Side-chain changes in a minibinder against a peroxiredoxin family protein

The starting design is a helical minibinder of 69 residues that lays its first two helices against a largely helical surface of its target, a peroxiredoxin family protein. All structures and effects on binding described here are computed rather than measured.

Target sequence: MEERKKKVLLICPDNTLDTVYPALILSLQAARAGAESMVFFTFDGIKVVLKNGIKKVKYYPKGFLGAIPGIPTLFTKLMIKLAEERAGIPSPDLLMEMCQIEGVKFYACLMTIQMMKLKKEDFIEGVEIIDAEGYMKLALEADINMFI

Starting design: GPEEKRKAEIFREMVSLMMELHKKYEDEENDEVDEILAKAMEVVSDYGDNGTMDKDLAIDLIKQMKAKL

On binder helix 1, F11 rests against target F64 and L65, V15 against I68 and I71, M19 against G70 and I71, and both M18 and H22 against L74. On binder helix 2, L37 meets target L78, A38 meets L82, V44 meets F75, and M41 lies across F75, L78 and M79. Beside this hydrophobic patch, binder D31 and D34 form salt bridges with target K81, and binder E42 forms one with target R86.

1. L37V, in helix 2, is predicted to impair binding. Leucine lies against target L78, whereas the valine variant cannot be placed reliably on the target. Valine is shorter and less favorable in a helix, and either property could contribute. The starting design is retained.

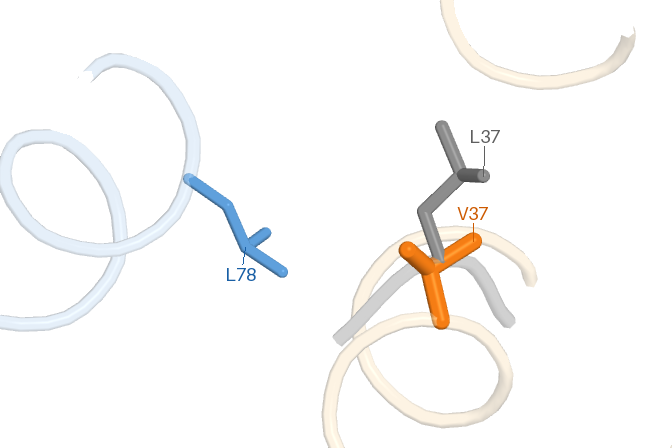
Binder mutation L37V beside target L78, with the old side chain in gray, the new one in orange and the target in blue. In every panel, a dashed line is a polar contact in that particular model; some don't hold up in repeat predictions, and the text doesn't count them.

2. H22Y, in helix 1, leaves predicted binding about the same. Tyrosine keeps histidine's contact with target L74 and also reaches K77, but the wider contact brings no clear benefit, and H22 stays.

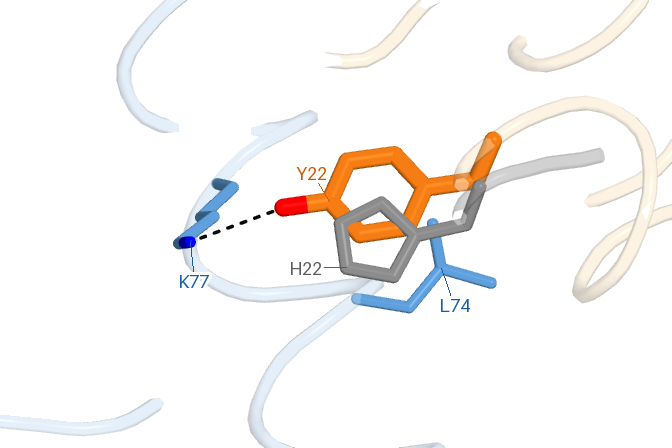
Binder mutation H22Y with target L74 and K77.

3. D34E, in helix 2, impairs predicted binding and is rejected. Aspartate both rests against target K81 and pairs with its charge; with glutamate, the arrangement of the complex becomes uncertain. Since the charge is unchanged, the extra methylene group may fit this site poorly.

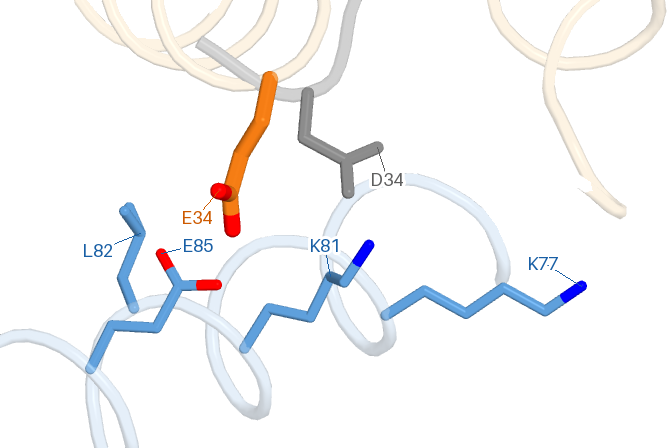
Binder mutation D34E among target K77, K81, L82 and E85.

4. D60S, in helix 3, has little effect on computed binding and is not kept. Neither side chain makes lasting contact with the target, which probably explains why the charge is dispensable.

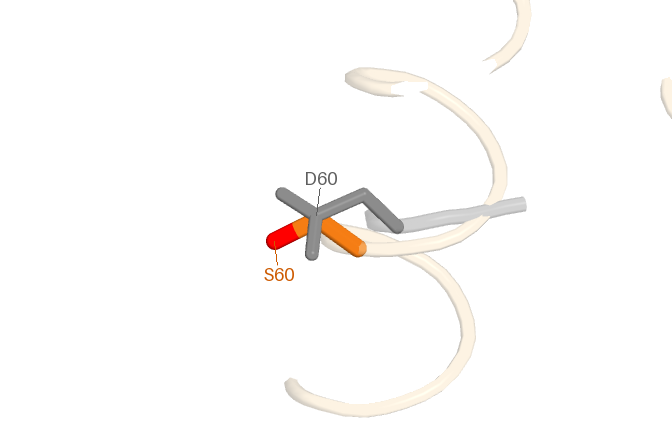
Binder mutation D60S, with no target residue near enough to draw.

5. With V44T, in helix 2, predicted binding is essentially unchanged. Valine sits against target F75, while the similarly shaped but more polar threonine only grazes F75 and L65. Binder M18 gains contact with target F75, perhaps compensating. V44 remains.

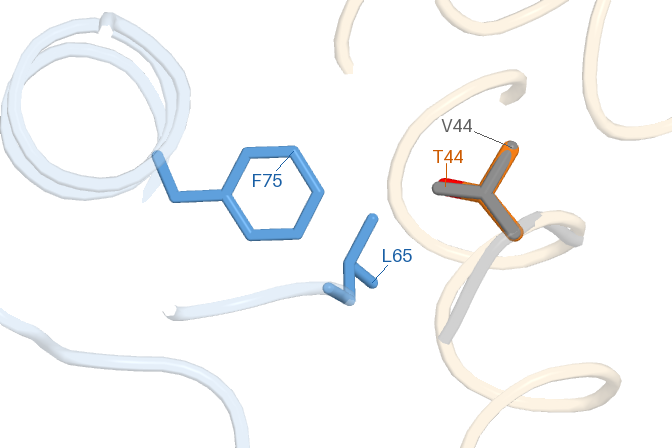
Binder mutation V44T near target L65 and F75.

6. F11D, in helix 1, is expected to impair binding. The phenyl ring covers target F64 and L65, and the aspartate variant has no well-defined placement. A small, charged group is probably a poor partner for these nonpolar side chains, and F11 is retained.

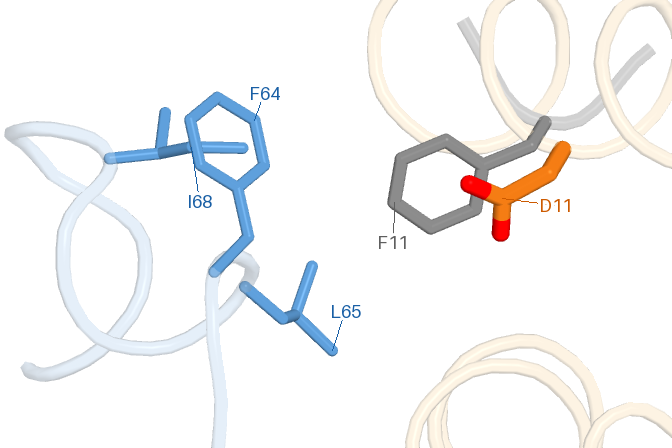
Binder mutation F11D with target F64, L65 and I68.

7. M41V, in helix 2, impairs modelled binding and is discarded. Methionine's long, flexible chain spans target F75, L78 and M79. Valine probably cannot fill the same space, although the variant yields no dependable structure of the complex to confirm this.

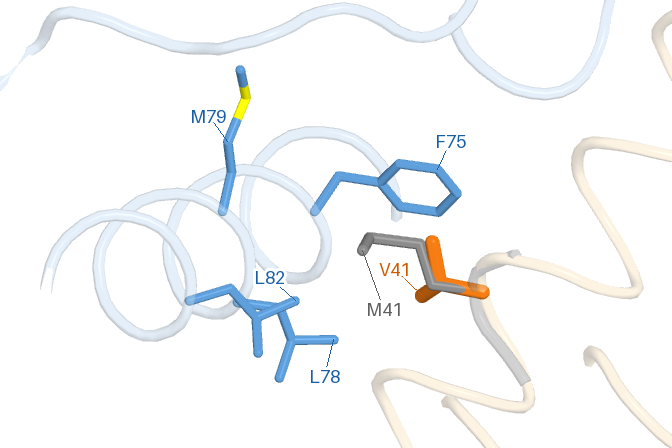
Binder mutation M41V facing target F75, L78, M79 and L82.

8. H22M makes no appreciable difference to predicted binding. Methionine adds target K77 and L78 to histidine's contact with L74. Elsewhere, binder M19 trades target I71 for L74, and binder E28 gains a backbone hydrogen bond to target K81. However, binder D31 and E42 lose their salt bridges, and binder E29 approaches the like-charged target E85. Gains and losses may cancel, and H22 stays.

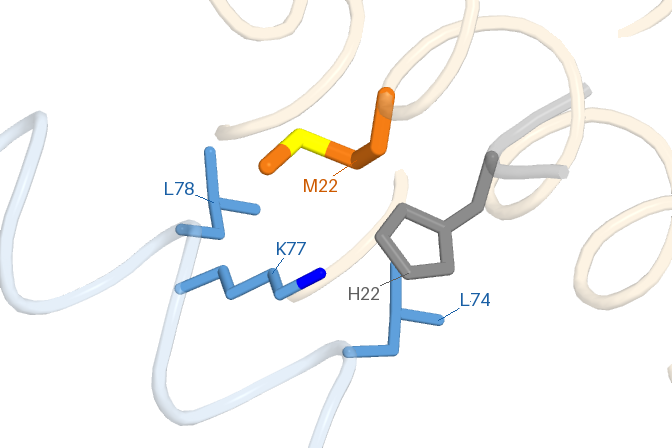
Binder mutation H22M with target L74, K77 and L78.

9. G48S, in helix 2, is predicted to improve binding. Glycine makes no persistent contact, whereas serine reaches target L65, and binder M18 now also meets target F75. The added side chain plausibly fills a gap, and replacing flexible glycine may steady the helix. This variant becomes the best design so far.

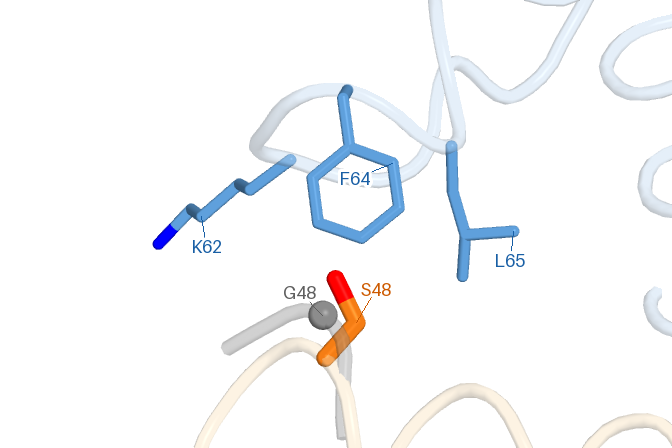
Binder mutation G48S near target K62, F64 and L65.

10. V15I, in helix 1, leaves predicted binding level with the best design so far. In that design, valine only brushes target L65, I68 and I71. The larger isoleucine settles against I68 and I71, yet the closer fit gives no evident advantage and is not carried forward.

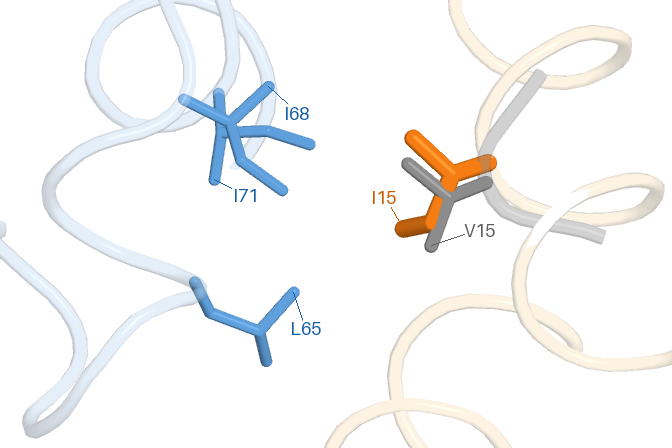
Binder mutation V15I with target L65, I68 and I71.

11. A38I, in helix 2, improves computed binding. Alanine reaches only target L82, while isoleucine also meets L78 and K81. The larger hydrophobic group appears to fill unused space between the leucines and the hydrocarbon portion of the lysine. A38I joins G48S in the best design so far.

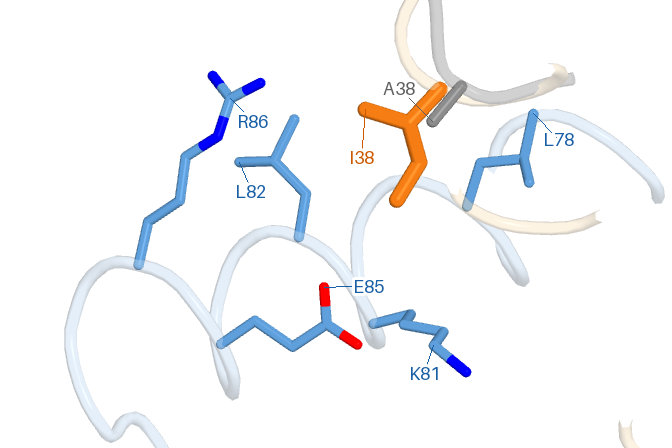
Binder mutation A38I among target L78, K81, L82, E85 and R86.

12. D31H, in helix 2, is roughly neutral for predicted binding and is set aside. The salt bridge to target K81 gives way to a glancing contact with target E85. Binder D34 also loses a salt bridge it now makes with target K77, and binder I38 loses contact with target K81. These interactions therefore seem dispensable in this setting.

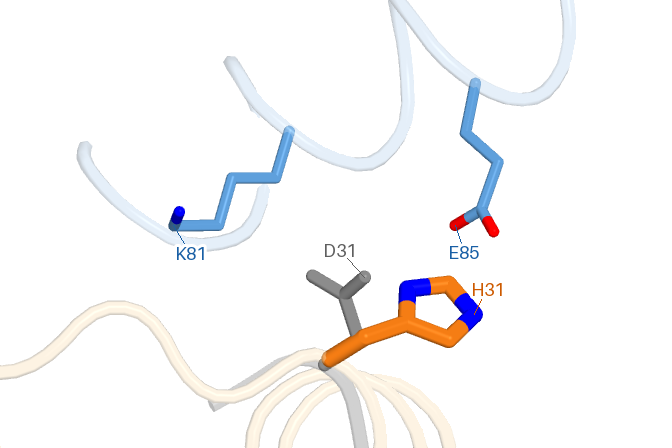
Binder mutation D31H beside target K81 and E85.

13. With L37A, predicted binding is impaired. Alanine still touches target L78, so the contact partner alone does not explain the result. Together with L37V, this trial suggests that shorter side chains cover the site less well than leucine, which is kept.

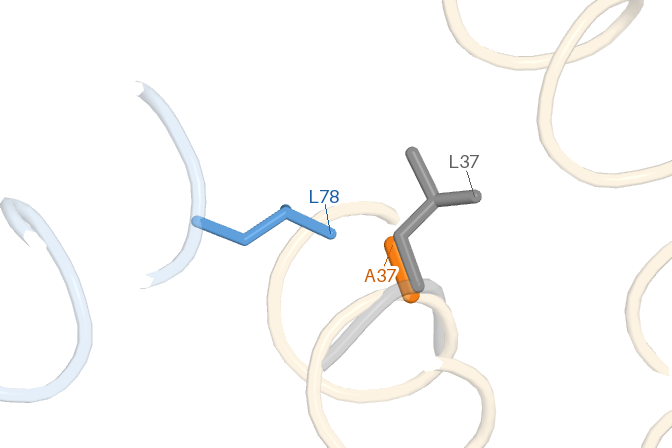
Binder mutation L37A beside target L78.

14. S45T and D49N, made together in helix 2, are predicted to improve binding. Threonine skims target L65 and F75 just as serine does. Asparagine lightly touches K62 in a target loop, where aspartate has no stable contact, and binder V44 regains its packing against target F75. These small shifts do not establish which mutation is responsible. Both enter the best design so far.

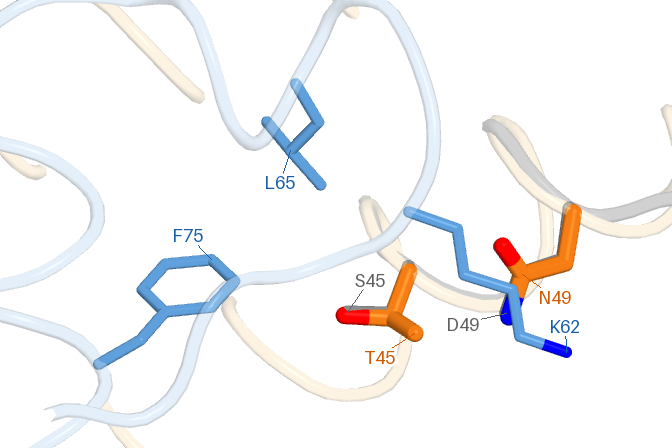
Binder mutations S45T and D49N with target K62, L65 and F75.

15. D31E leaves expected binding much as it is. Glutamate preserves the salt bridge to target K81 but comes near the negative charge of target E85, and binder D34 loses its bridge to target K77. As with D31H, the position appears tolerant. Aspartate is retained.

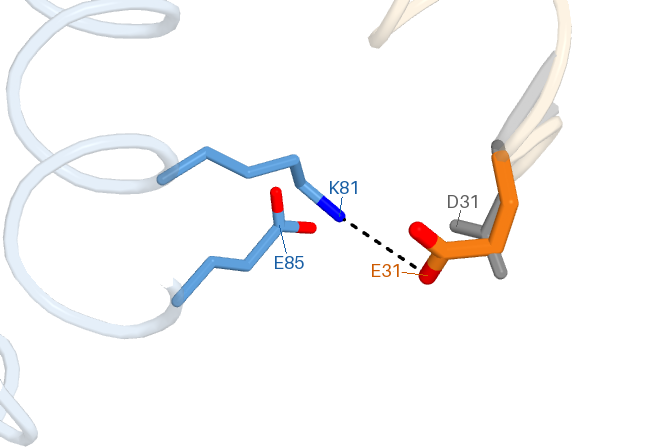
Binder mutation D31E beside target K81 and E85.

16. D31N and M41Q together are predicted to impair binding severely. Asparagine replaces the salt bridge to target K81 with a hydrogen bond. Glutamine keeps methionine's contacts with target F75 and L78 but loses M79, while binder I38 and V44 part from target L82 and F75, respectively. A polar amide in the hydrophobic patch is a plausible cause, given the earlier tolerance at position 31, but neither mutation is tested alone. Both are rejected.

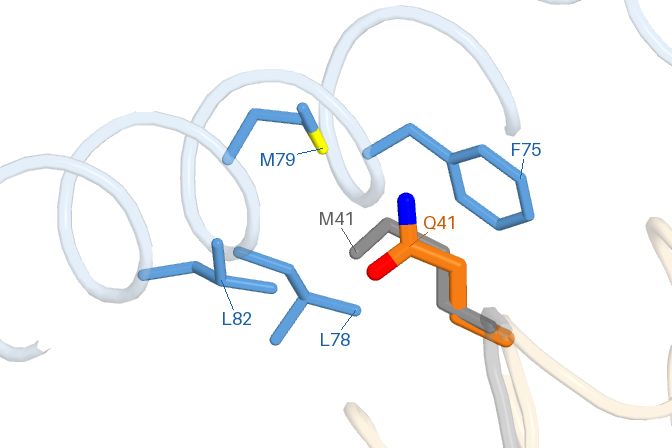
Binder mutation M41Q facing target F75, L78, M79 and L82.

The best design overall carries A38I, S45T, G48S and D49N. Its predicted binding is far better than that of the starting design, and its interface is modelled with confidence.

Final design: GPEEKRKAEIFREMVSLMMELHKKYEDEENDEVDEILIKAMEVVTDYSNNGTMDKDLAIDLIKQMKAKL

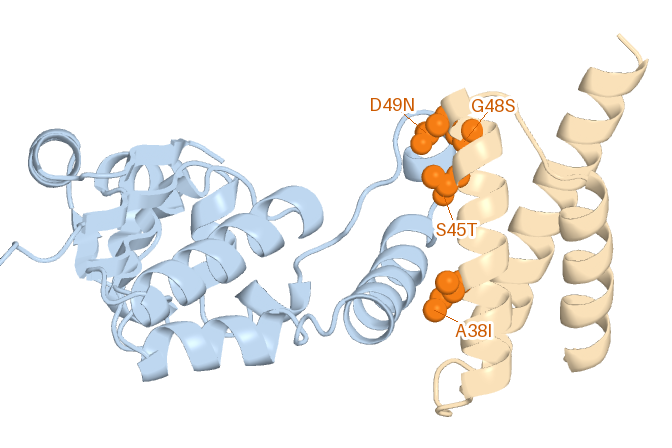
The final complex, with the target in pale blue, the binder in pale orange and the side chains changed by A38I, S45T, G48S and D49N as orange spheres.

For this target, the predictions favor substantial hydrophobic side chains on binder helix 2: leucine at 37, isoleucine at 38 and methionine at 41, which together cover target F75, L78, M79 and L82. Further along that helix, they favor serine over glycine at 48, against target L65, and the combination of T45 and N49. Binder helix 1 extends the nonpolar surface, with aromatic F11 on target L65, M18 on target L74 and F75, and M19 on target G70 and I71. Acidic binder residues complement the basic border, D34 pairing with target K77 and K81, and E42 with target R86.

The predictions argue against shortening binder L37 or M41, replacing F11 with aspartate, lengthening D34 to glutamate, or combining N31 with Q41. Binder positions 15, 22, 31, 44 and 60 accept the single mutations tried, with no clear gain or loss in predicted binding.